Mutating a minibinder against a DUF2853 domain-containing protein

The target was a DUF2853 domain-containing protein from Notoacmeibacter, or possibly one domain of it.

Target sequence: MAKYAEQLKSYDKDADMAVLETIEKRYASVLARRETRTVACSQKSERETVAKNWAQDKLGVSYEDGIKAVEAMCAMMKGTRAKNRAVFYYLVAKKLDKLDTVRKM

Starting binder sequence: GGVKEDLLEKAVDNFYFVVKNIRENESELLPDDKEILRYLMSKLEEVENPEQSEEAIFREILEEIERMESKFSEKMKERLKDFKELLKKVVS

Co-folded model of the target and the binder:
């Protein structure tokens, strides 16, 4: 069962919970700590790290496309104090049309 | 959203980020550096489960950083520099 489903549904009410659960399982150790499960969108290096390590390395898009998607999702989630990393990764993947890639992980 | 609300959101983001960076370098920390890390980790939990305003929490954090900073390593001072300056804006 996806632990962060409620936050994701607040941004995408028809979200694929199996995809969210896949991300949650893959990043379980990161999600266990408060400081690593939160995406600090105001920090440039955090946005660059997500673009490189998730969008580029796992989803297979260019860094340029990845960083644009990361910035768009940061803007969409403005006002959420603790932006959950699995939720954020889901939204980036959806923005990049890469949910099928996540399903195959 | 006003200017203060934007500052508070940035402060919360920076707080998570600085704790993460300090913990990534935990093996390099001196005893007083470890003491401030333990304090910050406890305060991060408080931000997530607040019993006082975010501004009040950040005021306490700024006061503790200032109280301890003469004991920090130079690297810890560098790691906390941007966060400390942001907190000064938040509580001014």
């Amino acid at each position: 069962m996806a632990k962060y489903a409620e936050q994701l549904k607040s941004y995408d009410k028809d979200a694929d919970m199996a995809v969210l659960e896949t991300i949650e399982k893959r990043y379980a150790s990161v999600l266990a700590r408060r400081e690593t499960r939160t995406v600090a969108c105001s920090q440039k290096s955090e946005r660059e790290t997500v673009a490189k390590n998730w969008a580029q390395d796992k989803l297979g898009v260019s860094y340029e496309d990845g960083i644009k998607a990361v910035e768009a999702m940061c803007a969409m989630m403005k006002g959420t104090r603790a932006k959950n990393r699995a939720v954020f990764y889901y939204l980036v993947a959806k923005k990049l049309d890469k949910l099928d890639t996540v399903r195959k992980m | 959203g006003g200017v203060k609300e934007d500052l508070l959101e940035k402060a919360v983001d920076n707080f998570y980020f600085v704790v993460k960076n300090i913990r990534e370098n935990e093996s390099e920390l001196l005893p007083d550096d470890k003491e401030i890390l333990r304090y910050l980790m406890s305060k991060l939990e408080e931000v997530e489960n607040p019993e006082q305003s975010e501004e009040a929490i950040f005021r306490e954090i700024l006061e503790e950083i200032e109280r301890m900073e003469s004991k920090f390593s130079e690297k810890m001072k560098e790691r906390l520099k941007d966060f400390k300056e942001l907190l000064k804006k938040v509580v001014s």

All structures and changes in binding described here were computed, not measured in the lab.

1. The Y16V mutation replaced a tyrosine on binder helix 1 that lay against target R34 and T38. The change decreased the binder's predicted affinity, so the starting design remained the incumbent, meaning the best design so far. Valine kept the contact with target T38 and met E35, but no longer reached R34. Losing the ring's packing against that arginine may have been the cost in this background.

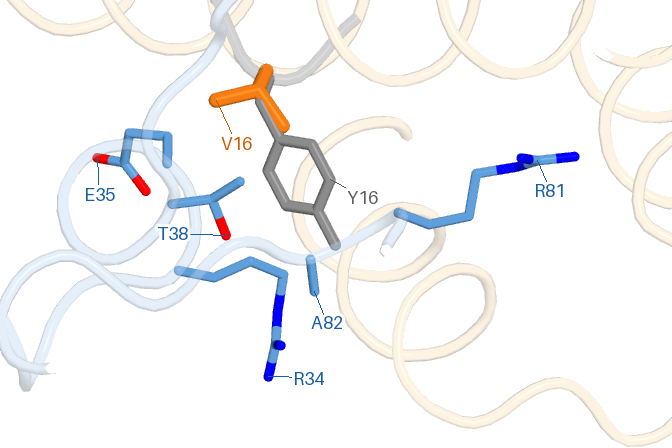
Binder mutation Y16V, with the old side chain in gray, the new one in orange, and target residues including R34, E35 and T38 in blue. The close-ups each come from a single predicted structure, whose polar contacts are dashed; the text follows the consensus of the predictions, so the two can differ.

2. L8D changed a helix 1 leucine that only grazed target R81. The variant was predicted to bind far less tightly than the incumbent and was dropped. Aspartate made no lasting target contact, and binder E5 lost its salt bridge to target R81. Since leucine contributed so little directly, it probably supported the binder's own fold, a job poorly suited to a charged residue that forms helices reluctantly.

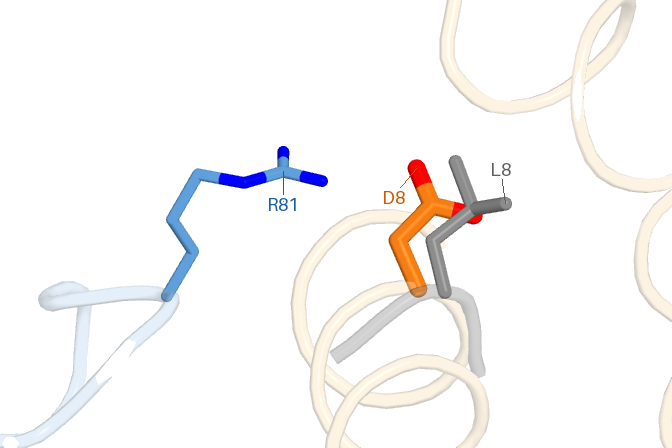
Binder mutation L8D beside target R81.

3. E9I replaced a helix 1 glutamate that formed a salt bridge with target K83 and a hydrogen bond to the backbone of target G79. The modeling suggested much looser binding, and the incumbent stayed. The variant could not be placed reliably on the target, so its contacts were unknown. Isoleucine's side chain can make neither polar interaction, which suggested that they helped to position the helix.

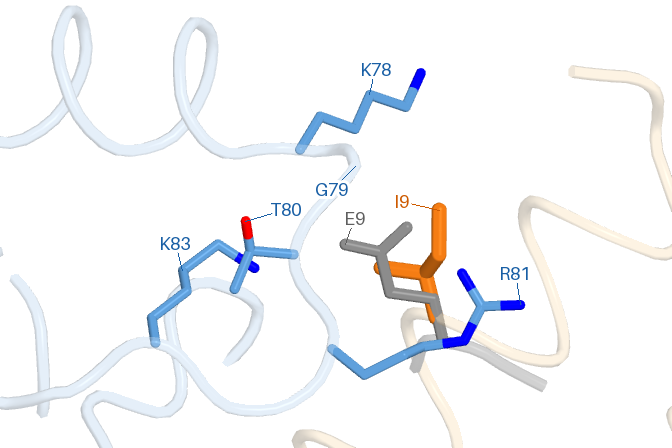
Binder mutation E9I with target K78, G79 and K83.

4. K20R and L44A were made together. On binder helix 1, K20 rested against target E35 and T36 and paired with E46, close to the like charge of R85. On helix 2, L44 lay against target R34 and E35. The pair increased predicted affinity, and this variant became the incumbent. R20 kept the lysine's contacts and added hydrogen bonds to the backbone of target E35 and T38, while A44 only brushed R34. Packing against target E35 also passed from binder R23 to Y16. Arginine's broad hydrogen-bonding group offered a plausible explanation, but neither mutation was tested alone.

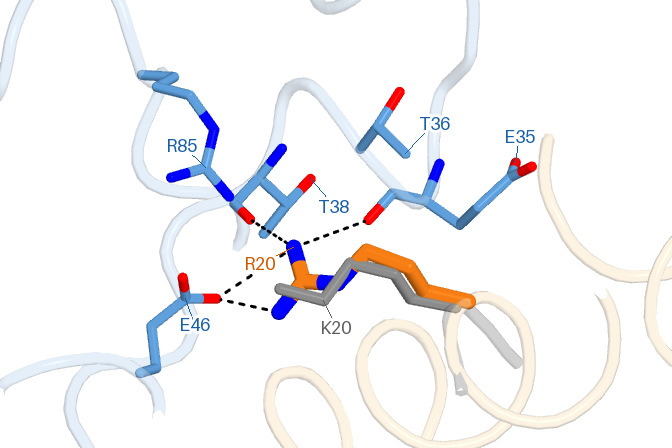
Binder mutation K20R among target E35, T36, T38, E46 and R85.

5. R23K altered a helix 1 arginine that formed a salt bridge with target E35 and leaned on target R33 despite their shared charge. The variant was expected to bind about as well as the incumbent and was not kept. Lysine lost both the bridge and the packing while staying near target R33. Those interactions apparently added little net benefit.

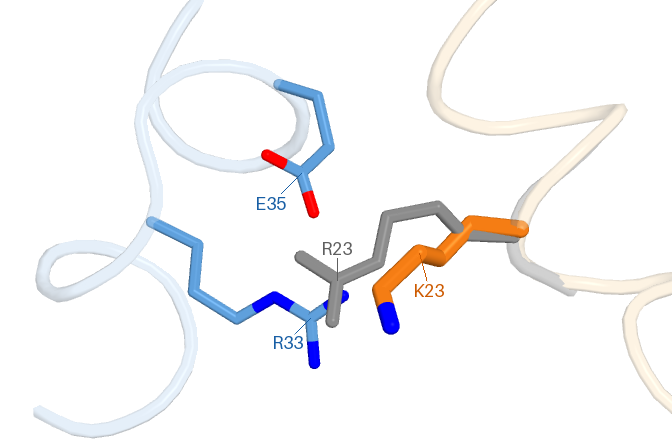
Binder mutation R23K with target R33 and E35.

6. F17W and R23Y both fell on helix 1, where F17 touched target A40 and Q43, and R23 contacted target R33 and E35. The modeled complex suggested that the pair loosened binding, and it was discarded. Tryptophan kept the old contacts and extended to target S45 and E46; tyrosine lay against R33 without the salt bridge to E35. Because R23K had shed that bridge harmlessly, excess bulk was a likelier cause, though it could not be assigned to either position.

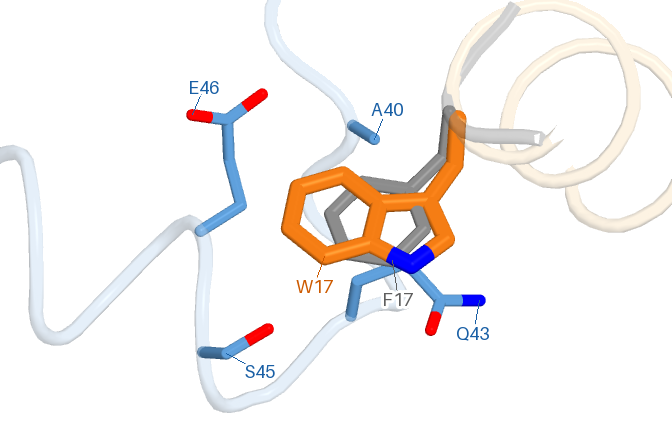
Binder mutation F17W with target A40, Q43, S45 and E46.

7. L8V shortened the helix 1 leucine that skimmed target R81. Predicted affinity was essentially unaltered, and the incumbent kept its leucine. Valine settled against target R81, and binder K10 came into contact with target S42, without evident benefit. Set beside L8D, this suggested that hydrophobic character mattered more at position 8 than exact shape.

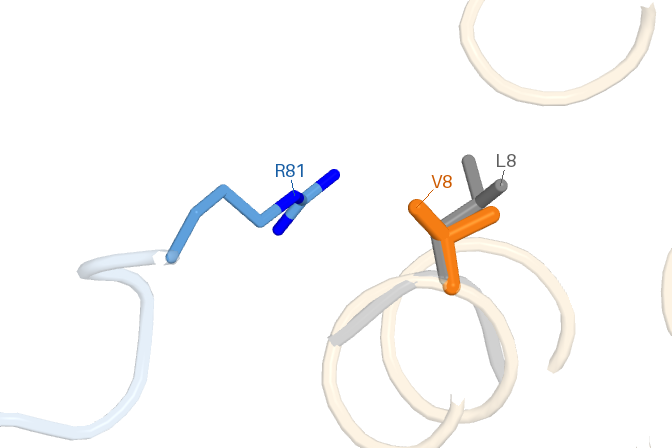
Binder mutation L8V beside target R81.

8. R20Y replaced the helix 1 arginine that bridged to target E46 and hydrogen-bonded to the backbone of target E35 and T38. The variant was predicted to bind about as tightly as the incumbent, which stayed. Tyrosine lost those polar interactions but still lay against target E35 and T36. Among other shifts, binder E9 exchanged its hydrogen bond to target G79 for a salt bridge with K78, and binder R23 regained packing on target E35. A large side chain's packing, together with these adjustments, may have offset the losses.

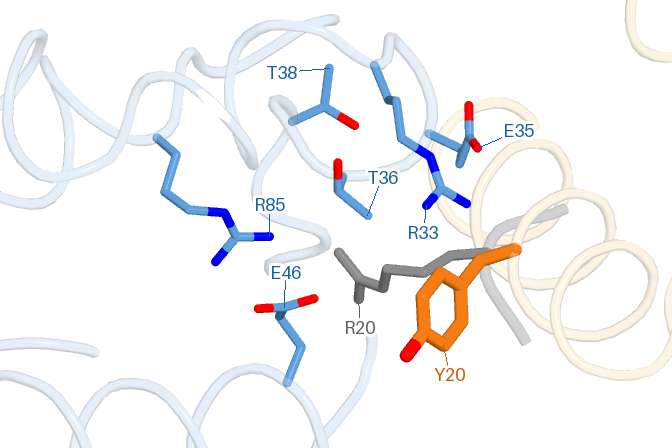
Binder mutation R20Y with target E35, T36, T38 and E46.

9. D13R and Y16R changed neighboring turns of helix 1. D13 sat against target A40 and S42, hydrogen-bonding to S42 and to the backbone of C41 and S42; Y16 touched target R34, E35 and T38. The modeling pointed to far looser binding, and the pair was rejected. No dependable binding arrangement emerged. Arginine cannot stand in for aspartate as an acceptor for backbone NH groups, and the added positive charge faced an arginine-rich surface. Either mutation, or both, could have been responsible.

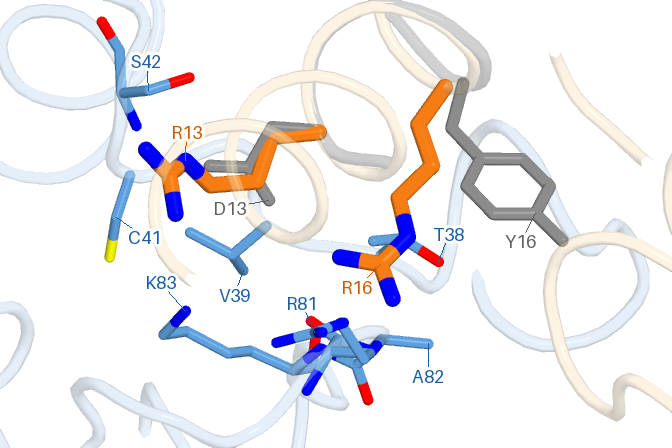
Binder mutations D13R and Y16R laid onto the earlier design's pose, with target T38, C41, S42 and R81.

10. A44Y and N49S changed a helix 2 alanine that barely reached target R34 and a loop asparagine with no stable target contact. Together they left predicted affinity about the same and were not carried forward. Tyrosine lay against target R34 and E35 and hydrogen-bonded to E35, while serine made no lasting contact. Binder E45 and E48 both lost their packing on target R34, so the ring may simply have traded old contacts for new ones.

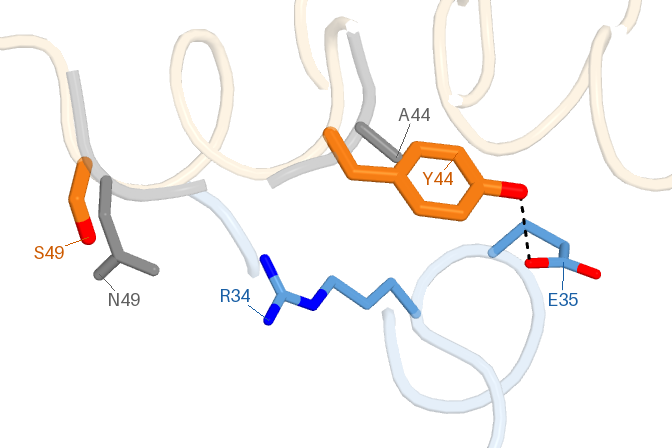
Binder mutations A44Y and N49S with target R34 and E35.

11. A44D put a negative charge in place of the same alanine at the edge of target R34. The variant was expected to bind about as well as the incumbent, and alanine was retained. Aspartate packed against target R34 and formed a salt bridge with it, but also sat near the negative target E35. Attraction and repulsion plausibly canceled.

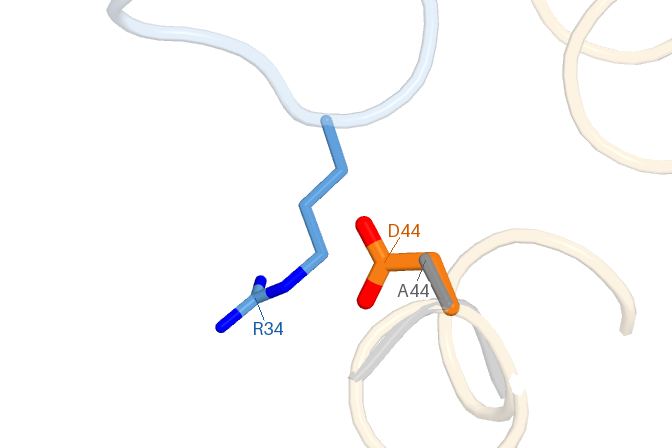
Binder mutation A44D beside target R34.

12. R20D reversed the charge of the helix 1 arginine that reached target E46 and the backbone of target E35 and T38. The modeled complex suggested much looser binding, and arginine stayed. Aspartate still touched target E35 and T36 but made none of the polar interactions. Binder E9 also lost its hydrogen bond to target G79, and binder F17 its contact with target A40. Tyrosine had been tolerated without a salt bridge, so aspartate's short reach, perhaps with its charge near target glutamates, was the likelier problem.

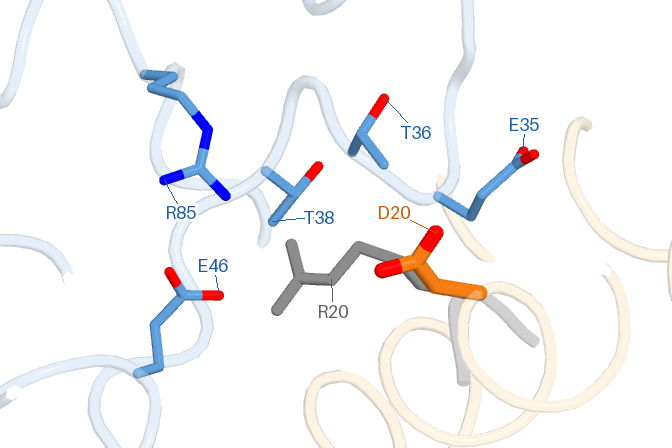
Binder mutation R20D among target E35, T36, T38, E46 and R85.

13. Y16V was made again, now in a binder carrying K20R and L44A, where Y16 lay against target R34, E35 and T38. The change increased predicted affinity and gave a new incumbent. Valine touched target E35 and T38, just as in variant 1. Binder A44 gained packing on target R34 as binder E48 lost it, and binder E9 lost contacts with target K78 and G79. These contacts did not readily explain the gain. The same mutation had opposite effects in the two backgrounds, so its value evidently depended on position 20, position 44 or both.

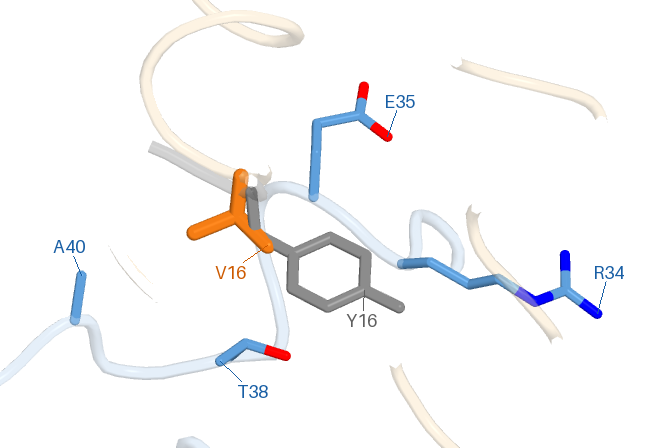
Binder mutation Y16V with target R34, E35, T38 and A40.

14. L8H placed a polar ring where the helix 1 leucine made glancing contact with target R81. The variant was predicted to bind far less tightly than the incumbent and was dropped. Histidine grazed target R81 much as leucine had, so the interface offered no explanation. With valine tolerated and aspartate disfavored, the result fitted a need for hydrophobic packing within the binder.

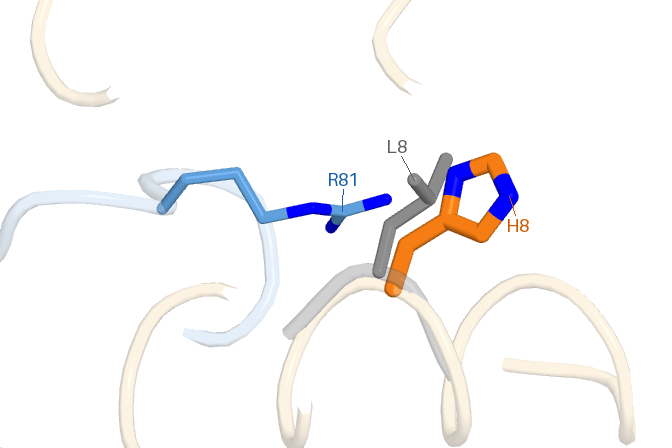
Binder mutation L8H beside target R81.

15. F17V removed a helix 1 ring that by then touched target A40, Q43 and E46. The modeled complex suggested tighter binding, and the variant became the incumbent. Valine touched only target Q43, while binder E9 gained packing against target S42 and K78. A smaller side chain may have let the helix seat more comfortably. That reading also agreed with the predicted loss in the variant containing F17W, although R23Y had accompanied that mutation.

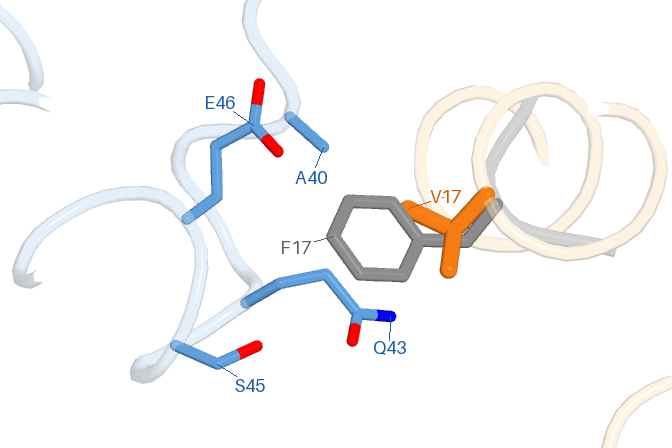
Binder mutation F17V with target A40, Q43, S45 and E46.

16. E5D shortened a helix 1 glutamate that formed a salt bridge with target R81. The change did not appreciably alter predicted affinity, and glutamate stayed. Aspartate made the same bridge, probably because the long, flexible target arginine could meet an acid of either length.

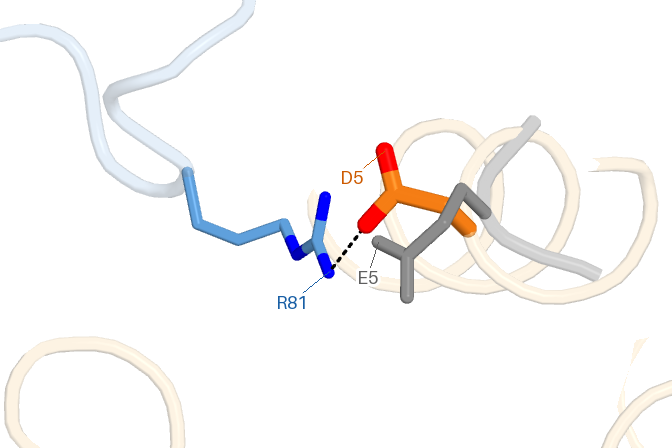
Binder mutation E5D beside target R81.

17. N49F replaced the binder's loop asparagine, which now lightly touched target R34. The variant was expected to bind less tightly than the incumbent and was set aside. Phenylalanine reached target K3, and binder E48 gained a hydrogen bond to target Y4. These added contacts did not account for the loss. A bulky hydrophobic group may have suited the loop poorly, whereas the small, polar serine had been tolerated alongside A44Y.

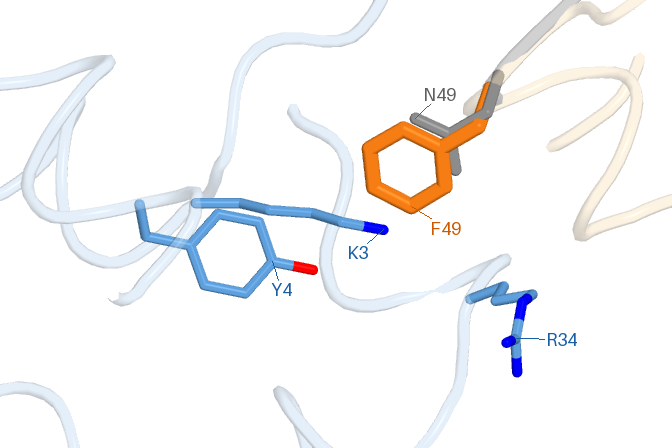
Binder mutation N49F with target K3, Y4 and R34.

18. R20N substituted a neutral amide for the helix 1 arginine that bonded to target E46 and the backbone of target E35 and T38. The modeled complex indicated far looser binding, and the incumbent stood. Asparagine still touched target E35 and T36 but lost the salt bridge and hydrogen bonds, and binder E9 lost its contact with target S42. Negative charge was therefore not needed for a large loss here. Short side chains seemed unable to replace either arginine's reach or tyrosine's broad surface.

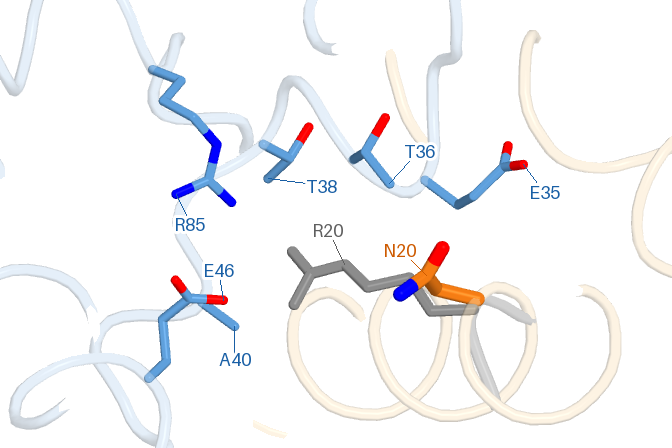
Binder mutation R20N among target E35, T36, T38, E46 and R85.

19. K10E reversed the charge of a helix 1 lysine that scarcely met target S42. Predicted affinity stayed about the same, and the mutation was not kept. Glutamate was equally peripheral, although binder E9 lost its packing on target S42. Position 10 probably lay too far from the target's charged groups for its own charge to matter.

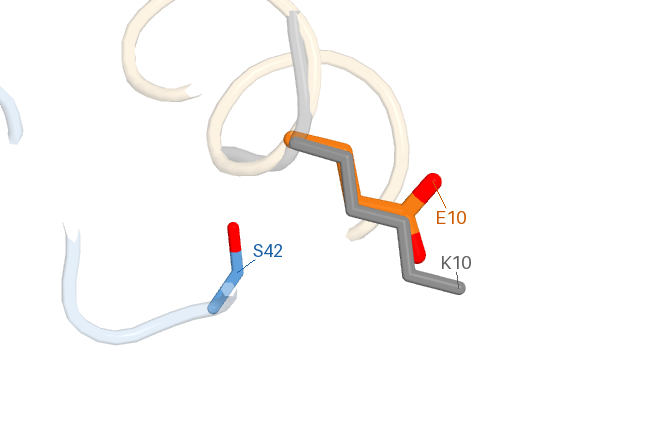
Binder mutation K10E beside target S42.

The best design overall was variant 15, carrying Y16V, F17V, K20R and L44A. It was predicted to bind far more tightly than the starting design, and its interface was modeled with confidence.

Final binder sequence: GGVKEDLLEKAVDNFVVVVRNIRENESELLPDDKEILRYLMSKAEEVENPEQSEEAIFREILEEIERMESKFSEKMKERLKDFKELLKKVVS

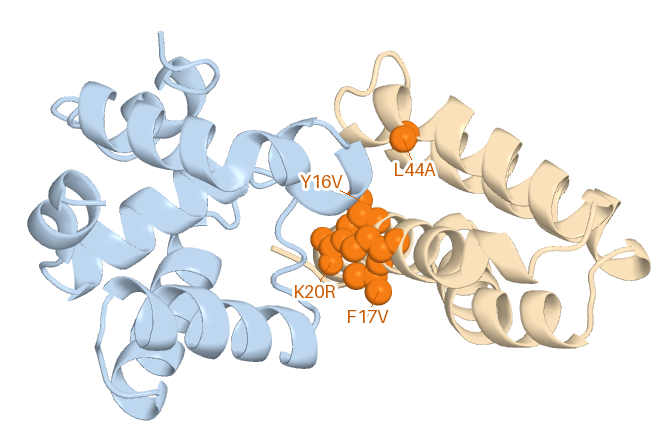
The final complex, with the target in pale blue, the binder in pale orange, and the side chains changed by Y16V, F17V, K20R and L44A as orange spheres.

The predictions favored a binder that laid helix 1 across the site and met the target's basic residues with acids. Binder E5 and helix 3's E54 paired with target R81, binder E9 with target K78 and K83, and helix 2's E45 and E48 with target R34, E48 also reaching R37. Binder D13 held the target backbone at C41 and S42. Of these acids, E5 could be shortened, while E45, E48 and E54 went untested. Replacing E9 with isoleucine, or D13 and Y16 together with arginines, was strongly disfavored.

In the middle of helix 1, the predictions favored compact hydrophobic side chains: valine at 17 and, once R20 and A44 were present, at 16, beside the unchanged V12 and V19. Position 20 called for a large residue, with arginine reaching target E46 and the nearby backbone, and tyrosine doing about as well. Position 8 suited leucine or valine, while positions 10, 23 and 44 allowed some variation. The choices to avoid were polar residues at 8, short ones at 20, phenylalanine at loop position 49 and, probably, large rings at 17. Additional contacts alone were a poor guide to predicted affinity.